Researcher: The target is a bacterial NIPSNAP family protein.

Target sequence: MTAMSERIFELRTYVTNPGKLAALHRRFREHTLGLFERHGMEVVGFFTPTEGPDAERTLIYLLAFPDRATADQAWQNFRTDPDWIKAKDESEVDGPLMERIESQFLDPTDYSPVR

Starting nanobody, numbered sequentially along the chain: QVQLVESGGGLVQAGGSLRLSCAASGFSISPYELRWYRQAPGKEREWVAAINAGGDKTYYADSVKGRFTISRDNAKNTVYLQMNSLKPEDTAVYYCNVIRYDPRNRDDTYWGQGTQVTVSA

Predicted complex (target, then binder):
Amino acid sequence: MTAMSERIFELRTYVTNPGKLAALHRRFREHTLGLFERHGMEVVGFFTPTEGPDAERTLIYLLAFPDRATADQAWQNFRTDPDWIKAKDESEVDGPLMERIESQFLDPTDYSPVR
Amino acid sequence: QVQLVESGGGLVQAGGSLRLSCAASGFSISPYELRWYRQAPGKEREWVAAINAGGDKTYYADSVKGRFTISRDNAKNTVYLQMNSLKPEDTAVYYCNVIRYDPRNRDDTYWGQGTQVTVSA
């Protein structure tokens, strides 16, 4: 039997189309954070790279979930929420914000201060 | 298996036209926004056009507005790029692209293999 109540984490990397990072930040501030809260999607942190070729168009963030099934259901609920669909459409009147999205599910190590 | 396969590229004289197709398999394009990108040799890949899931909103990079038209046919599971008034600077490999939201899979960015468009002066 392994450790009980260990959370699973999801590291997400958003790389925008050129010139779209400010709009992505605005969508997060004005809509996405509230929608994450509505759907039980706990945010651990939001970051931008200090350096690198895509630093000026990259947002990295970490979510926490009780388990993978909960994460999958939360994303389903989020993606079908009419308020999300409206916010996405409005933010993209001048074209899509995102060029690519990467995602990785993670287990915390036993020495991680975030567990 | 999820695949995107571009076709319709080729050699064309400046001022000419080409129609690119991107056929999807292994998933339905219906719920997804679809995009075209291009990459010229030695340059970064750049966004060209997008069409929303409903097909009623289309978007274009400034460099192609008025010359290129994106469209979709969900029944054929295919997205198109009509390219008119082609210029030598349109020479590139063209890729279609989707960010696929599957609640049972990761959010992933999918790219086709690309189709070469060459516009001679």
């Amino acid at each position: 039997m392994t450790a009980m109540s260990e959370r699973i984490f999801e590291l997400r990397t958003y790389v925008t189309n050129p010139g779209k990072l400010a709009a992505l930040h605005r969508r997060f501030r004005e809509h996405t954070l509230g929608l994450f809260e509505r759907h039980g999607m706990e945010v651990v942190g939001f970051f931008t790279p200090t350096e690198g070729p895509d630093a000026e168009r990259t947002l990295i963030y970490l979510l926490a979930f009780p388990d993978r099934a909960t994460a999958d259901q939360a994303w389903q609920n989020f993606r079908t929420d009419p308020d999300w669909i409206k916010a996405k459409d409005e933010s993209e009147v001048d074209g899509p914000l995102m060029e690519r999205i990467e995602s990785q599910f993670l287990d915390p190590t036993d020495y991680s201060p975030v567990r | 298996q999820v695949q995107l396969v571009e076709s319709g590229g080729g050699l064309v004289q400046a001022g000419g036209s080409l129609r690119l197709s991107c056929a999807a398999s292994g998933f339905s394009i219906s719920p997804y926004e679809l995009r075209w990108y291009r990459q010229a040799p030695g340059k970064e890949r750049e966004w060209v056009a997008a069409i929303n899931a409903g097909g009623d909103k289309t978007y274009y990079a400034d460099s192609v507005k008025g010359r290129f038209t994106i469209s979709r046919d969900n029944a054929k599971n295919t997205v198109y790029l009509q390219m008119n008034s082609l210029k030598p600077e349109d020479t590139a490999v063209y890729y279609c692209n989707v960010i696929r939201y599957d609640p049972r899979n990761r959010d992933d960015t999918y790219w086709g293999q690309g189709t070469q468009v060459t516009v001679s002066a």

Modeller: Every structure and binding outcome here is a prediction, with no experimental measurement behind it.

Researcher: What does T109Q, in the binder's CDR3, do?

Modeller: Computed binding goes down sharply. Binder Thr109 rests against target Arg100 and hydrogen-bonds to the backbone of target Ile101, whereas the mutant has no reliable docked position. Glutamine can also donate a hydrogen bond, but its polar end probably reaches too far for a backbone this close. The starting nanobody remains the working design.

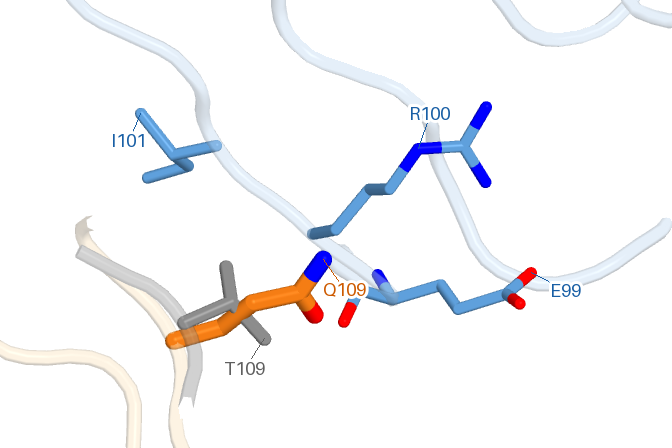
T109Q beside target Glu99, Arg100 and Ile101, with the old side chain gray, the new one orange and target residues blue. Dashes in these pictures mark polar contacts in a single prediction; a bond that most other predictions lack is treated as absent in the text.

Researcher: How about R35N in CDR1 with R104N in CDR3?

Modeller: That mutant is a poorer predicted binder. Binder Arg35 lies against target Pro96 and hydrogen-bonds to the backbone of target Met98; the shorter asparagine only grazes the proline. R104N removes a faint contact with target Arg68. Binder Tyr37, Ala50 and Tyr59 also lose packing, although binder Glu44 gains target Pro18. Lost reach at position 35 is a plausible cause, but the edits are not separated.

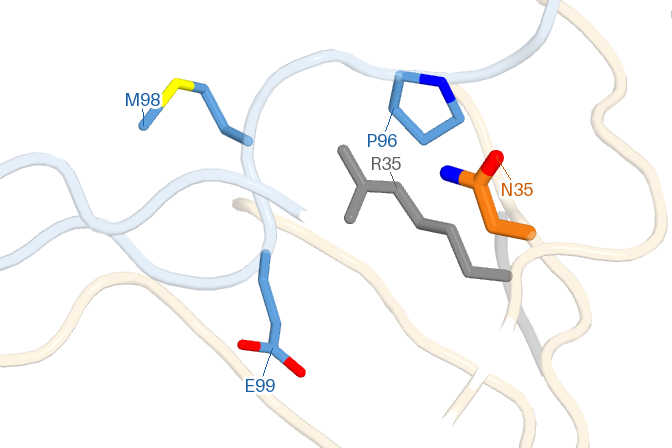
R35N with target Pro96, Met98 and Glu99.

Researcher: And P103V with T109I, both in CDR3?

Modeller: The pair scores far below the working design. Binder Pro103 only brushes target Asp72, while Thr109 bonds to the target backbone. Isoleucine keeps threonine's branching but adds bulk and has no hydroxyl. That may be the problem, though the mutant gives no trustworthy complex to inspect.

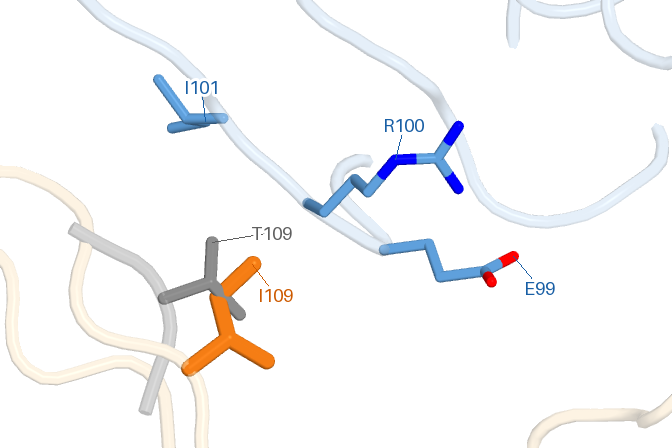
T109I near target Glu99, Arg100 and Ile101.

Researcher: What happens with the CDR3 edits N97V and R106Y?

Modeller: Together they are predicted to be very damaging. Binder Asn97 sits at the fringe of target Glu99, and binder Arg106 lies along target Ser103 and Gln104, bonding to the serine's backbone. Both replacements are more hydrophobic, but the mutant cannot be placed with confidence and neither edit can be singled out.

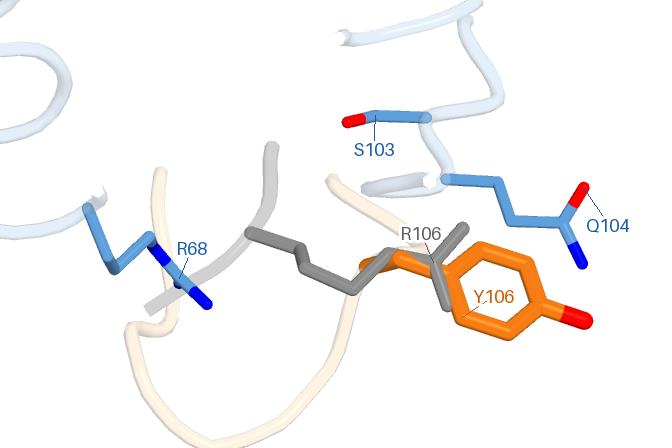
R106Y laid onto the earlier design's pose, with target Arg68, Ser103 and Gln104.

Researcher: What about T109S?

Modeller: It is predicted to be tolerated, with no clear gain, so the working design keeps threonine. Serine preserves the contact with target Arg100 and the bond to the Ile101 backbone, and adds one to the Glu99 backbone. Binder Asp108 gains packing on target Ile101, while binder Tyr59 loses target Gly95. Set against glutamine, this suggests that a short side chain with a hydroxyl suits this target strand.

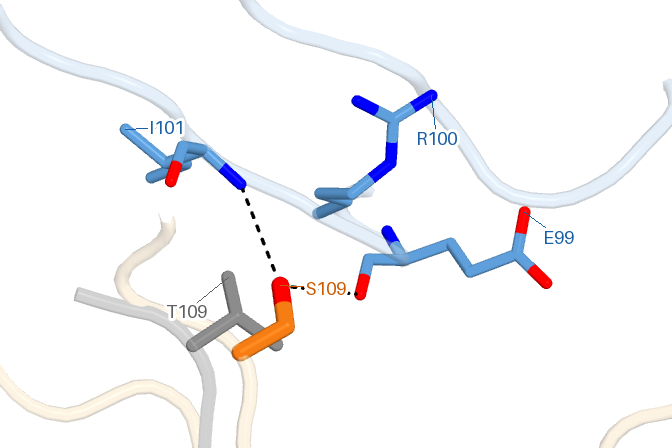
T109S alongside target Glu99, Arg100 and Ile101.

Researcher: How do N97R and I99S fare in CDR3?

Modeller: Computed binding drops a long way. Binder Ile99 nestles against target Met98, Arg100 and Ile101. Serine offers much less nonpolar surface, and arginine needs more room than binder Asn97, even if its charge might suit nearby target Glu99. Either could explain why no convincing pose emerges.

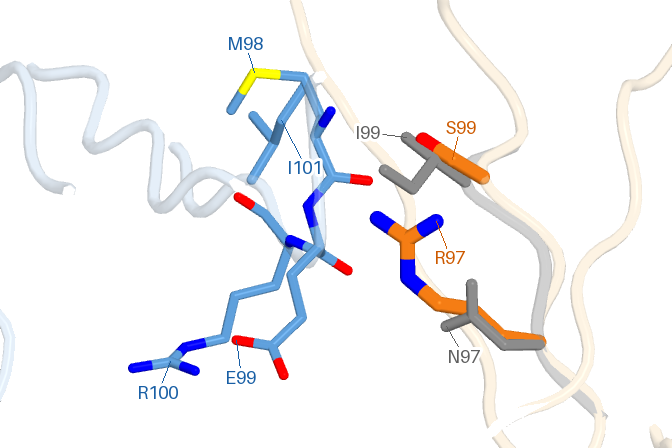
I99S and N97R with target Met98 through Ile101.

Researcher: And I99V with R106S?

Modeller: This is a far poorer predicted binder, with no dependable pose. Valine shortens the side chain facing target Met98, Arg100 and Ile101, and serine lacks arginine's reach along target Ser103 and Gln104. Both edits trim contacting residues, so either may contribute.

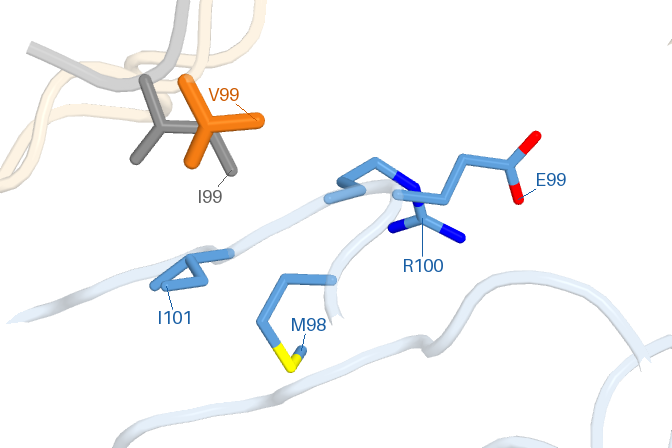
I99V facing target Met98 through Ile101.

Researcher: What does R106F do alone?

Modeller: It scores level with the working design and is not carried forward. The hydrogen bond to the backbone of target Ser103 disappears, but the ring lies against target Ser103, Gln104 and now Phe105. Arginine's charge therefore seems dispensable here, perhaps because aromatic packing compensates.

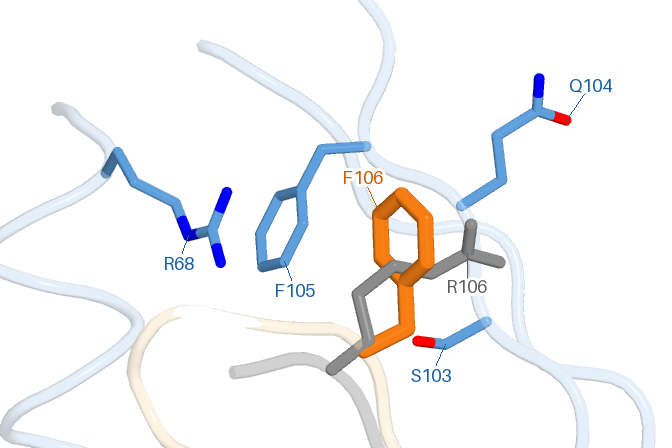
R106F with target Arg68, Ser103, Gln104 and Phe105.

Researcher: What about I99L with D102K, also in CDR3?

Modeller: Computed binding goes down. Leucine keeps target Ile101 but loses Met98 and Arg100. Binder Tyr37 and Tyr59 shed contacts too, while binder Asp108 gains one. Binder position 102 has no stable target contact before or after, though reversing its charge could affect the loop indirectly.

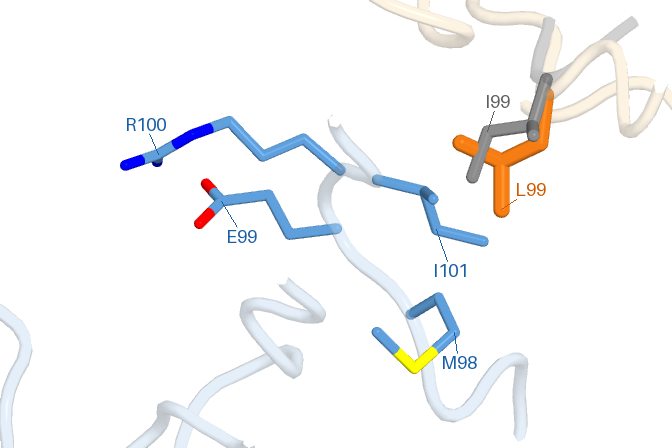
I99L beside target Met98 through Ile101.

Researcher: And the CDR3 pair I99Y and Y101F?

Modeller: The mutant scores far below the working design. Binder Tyr101 leans on target Arg79, and phenylalanine keeps its ring while dropping the hydroxyl. At position 99, a large ring replaces the compact isoleucine against the target strand. Crowding there is plausible, but there is no reliable complex to confirm it.

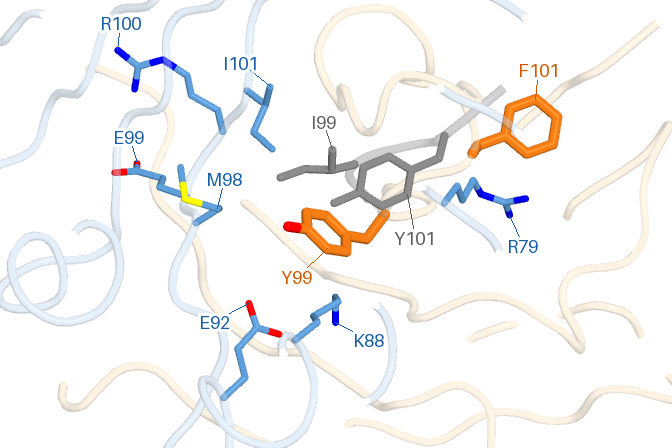
I99Y and Y101F with target residues including Arg79, Met98, Arg100 and Ile101.

Researcher: How does R106D with T109F come out?

Modeller: It is predicted to be severely damaging, and the docking becomes uncertain. Phenylalanine replaces the hydroxyl that bonds to target Ile101 with a bulky ring, while aspartate puts a short, charged group where arginine lies along target Ser103 and Gln104. Either might disturb the fit.

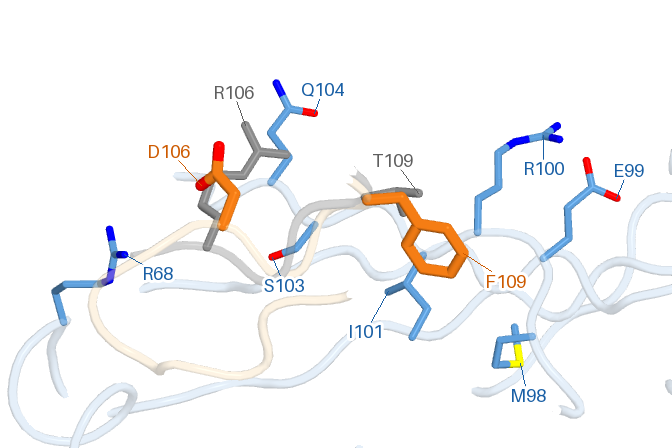
T109F and R106D with target residues including Arg100, Ile101, Ser103 and Gln104.

Researcher: What about I99L with Y101L?

Modeller: Computed binding is about unchanged, and the working design stays. Binder Leu99 now holds target Met98 and Arg100 but not Ile101, and binder Leu101 gives up tyrosine's contact with target Arg79. So leucine can serve at position 99, and the ring at 101 appears optional, at least in this combination.

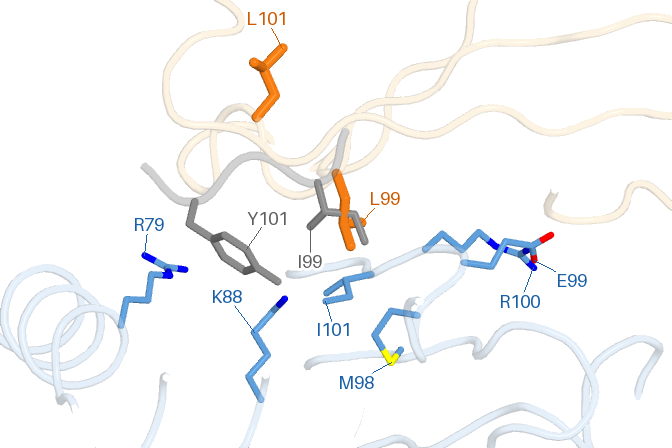
I99L and Y101L with target residues including Arg79, Met98, Arg100 and Ile101.

Researcher: What do D107E and D108T do in CDR3?

Modeller: They give a far better predicted binder, which becomes the working design. Binder Asp107 forms salt bridges with target Arg12 and Arg79. Glu107 keeps the Arg12 bridge, packs against target Ile101 and bonds backbone to backbone with target Ser103. Binder Asp108 hardly reaches target Ile101, whereas Thr108 hydrogen-bonds to target Glu102.

New hydrogen bonds also join binder Asn97, Tyr101 and Arg104 to target Glu99, Arg79 and Arg68, respectively, while binder Tyr59 and Arg106 lose some packing. Removing a negative charge near target Glu102 may let the loop settle along the strand, and threonine favors an extended backbone, but the credit belongs to the pair.

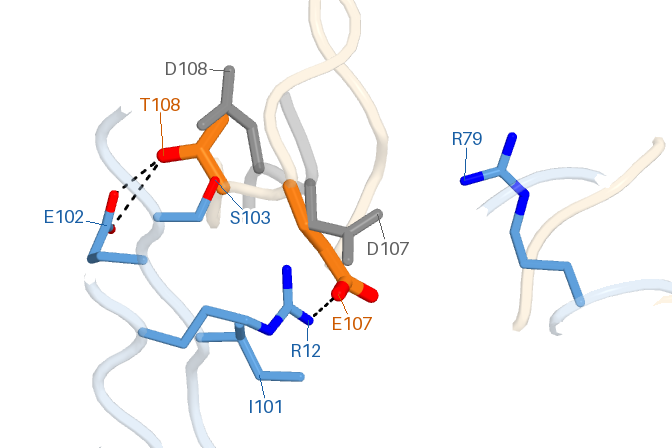
D107E and D108T with target Arg12, Arg79, Ile101, Glu102 and Ser103.

Researcher: And P103S on that background?

Modeller: It is predicted to be advantageous and joins the working design. Neither proline nor serine at this CDR3 position makes a lasting target contact, so the contacts do not explain the gain. Freeing the backbone from proline's ring might help the loop.

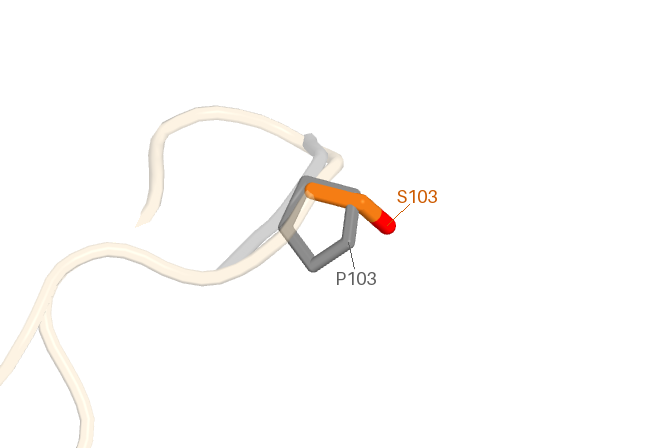
P103S, with no target residue close enough to be drawn.

Researcher: What about E33G in CDR1?

Modeller: It scores below the working design. Binder Glu33 sits near the like charge of target Glu92, but also packs against target Pro96. With glycine, the nanobody takes a different pose, in which this residue's backbone bonds to target Gln76. Any relief from repulsion may be outweighed by lost packing or added flexibility.

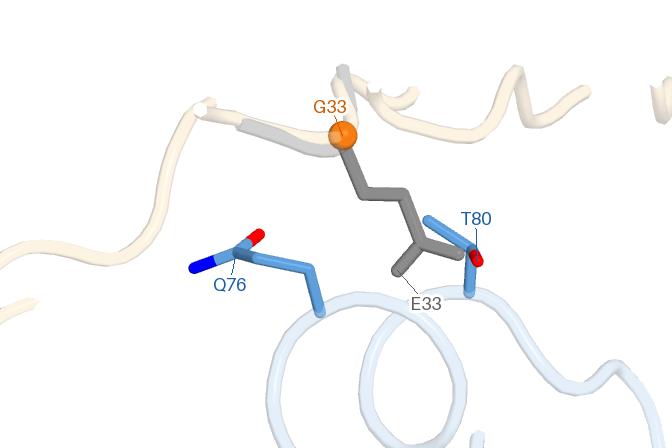
E33G with the old binder laid onto the new pose, near target Gln76 and Thr80.

Researcher: What does I99V do by itself?

Modeller: Computed binding goes down steeply. Isoleucine spans target Met98, Arg100 and Ile101, while valine reaches only Ile101. This isolates the loss of a single methylene group, suggesting that the site needs sufficient reach as well as hydrophobicity. That fits leucine being acceptable in one combination.

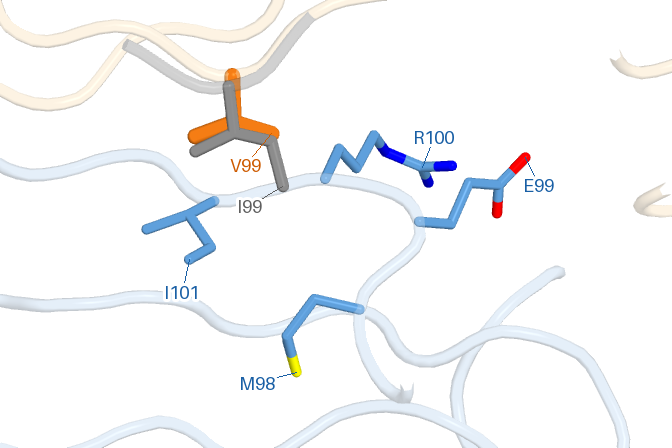
I99V next to target Met98, Glu99, Arg100 and Ile101.

Researcher: And I99F with T109V?

Modeller: The result is a much poorer predicted binder, with no credible pose. Binder Thr109 packs against target Arg100 and bonds to the Ile101 backbone through both its own backbone and its hydroxyl. Valine has a similar shape without the hydroxyl, and phenylalanine may overfill the space binder Ile99 occupies. Their effects cannot be told apart.

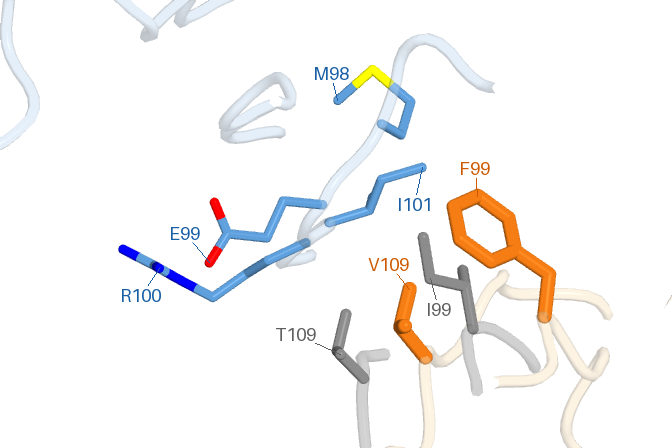
I99F and T109V with target Met98 through Ile101.

Researcher: How about R100A and E107V in the binder's CDR3?

Modeller: Computed binding goes up, and both edits enter the working design. Binder position 100 has no settled target contact as arginine or alanine. Binder Val107 loses the salt bridge to target Arg12 but keeps the packing on target Ile101 and the backbone bond with target Ser103. Binder Glu33 also slips off target Pro96. The salt bridge seems dispensable, and valine may suit the strand pairing, though R100A could contribute indirectly.

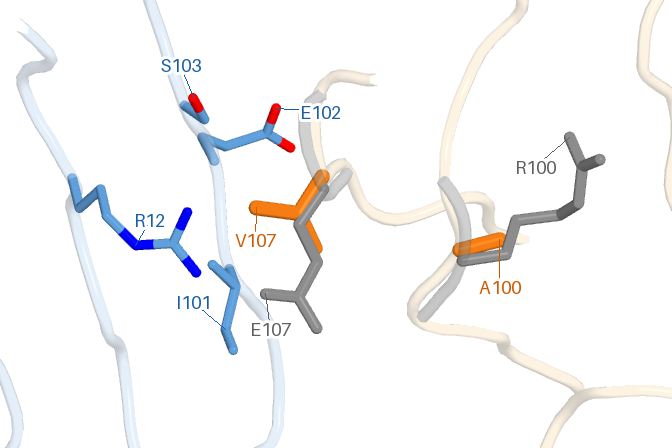
E107V and R100A with target Arg12, Ile101, Glu102 and Ser103.

Researcher: What happens with I99V and Y101P?

Modeller: The mutant scores far below the working design. Valine again touches only target Ile101, proline loses tyrosine's hydrogen bond and packing with target Arg79, and binder Arg35 no longer rests on target Pro96. I99V is very damaging alone in the earlier prediction, so proline's share is unclear.

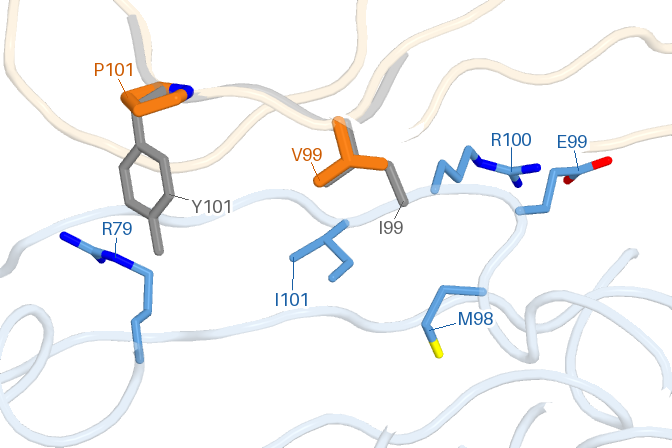
I99V and Y101P with target Arg79 and Met98 through Ile101.

Researcher: Which design is best overall?

Modeller: The one carrying R100A, P103S, D107V and D108T relative to the start. It is a far better predicted binder than the starting nanobody, and its interface is modelled with confidence.

Final sequence: QVQLVESGGGLVQAGGSLRLSCAASGFSISPYELRWYRQAPGKEREWVAAINAGGDKTYYADSVKGRFTISRDNAKNTVYLQMNSLKPEDTAVYYCNVIAYDSRNRVTTYWGQGTQVTVSA

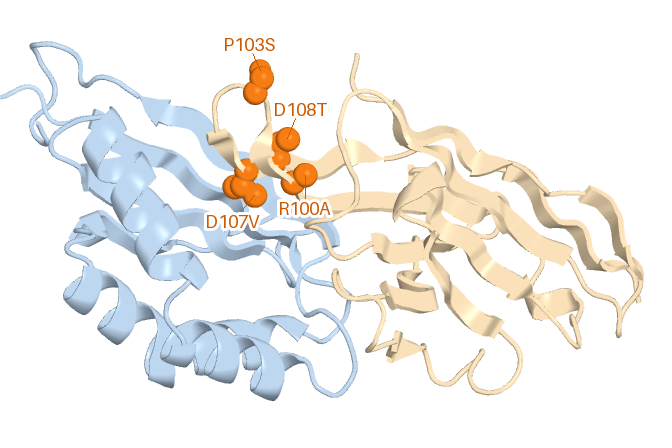
The final complex, with the target pale blue, the binder pale orange and side chains that differ from the start as orange spheres.

Researcher: What does this target want from a binder?

Modeller: The predictions favor a CDR3 that runs along the target strand from Glu99 to Ser103 and bonds to its backbone. Binder position 99 does best with isoleucine; leucine is sometimes tolerated, and valine appears too short. Position 109 favors the small hydroxyl side chain of threonine or serine. Position 107 needs no charge when valine packs against target Ile101, and the best designs pair a neutral Thr108 with target Glu102. Position 106 accepts arginine or phenylalanine, and serine is preferred to proline at binder position 103.

Outside CDR3, binder Arg35, Trp47, Ala50 and Tyr59 hold the target loop around Gly95 and Pro96, while binder Tyr37 bonds to target Asn17. The predictions argue against glycine at binder position 33, valine at 99 and glutamine at 109. Less directly, since the edits come in pairs, they also disfavor shortening Arg35, placing serine or an aromatic ring at 99, and putting a hydrophobic side chain at 109.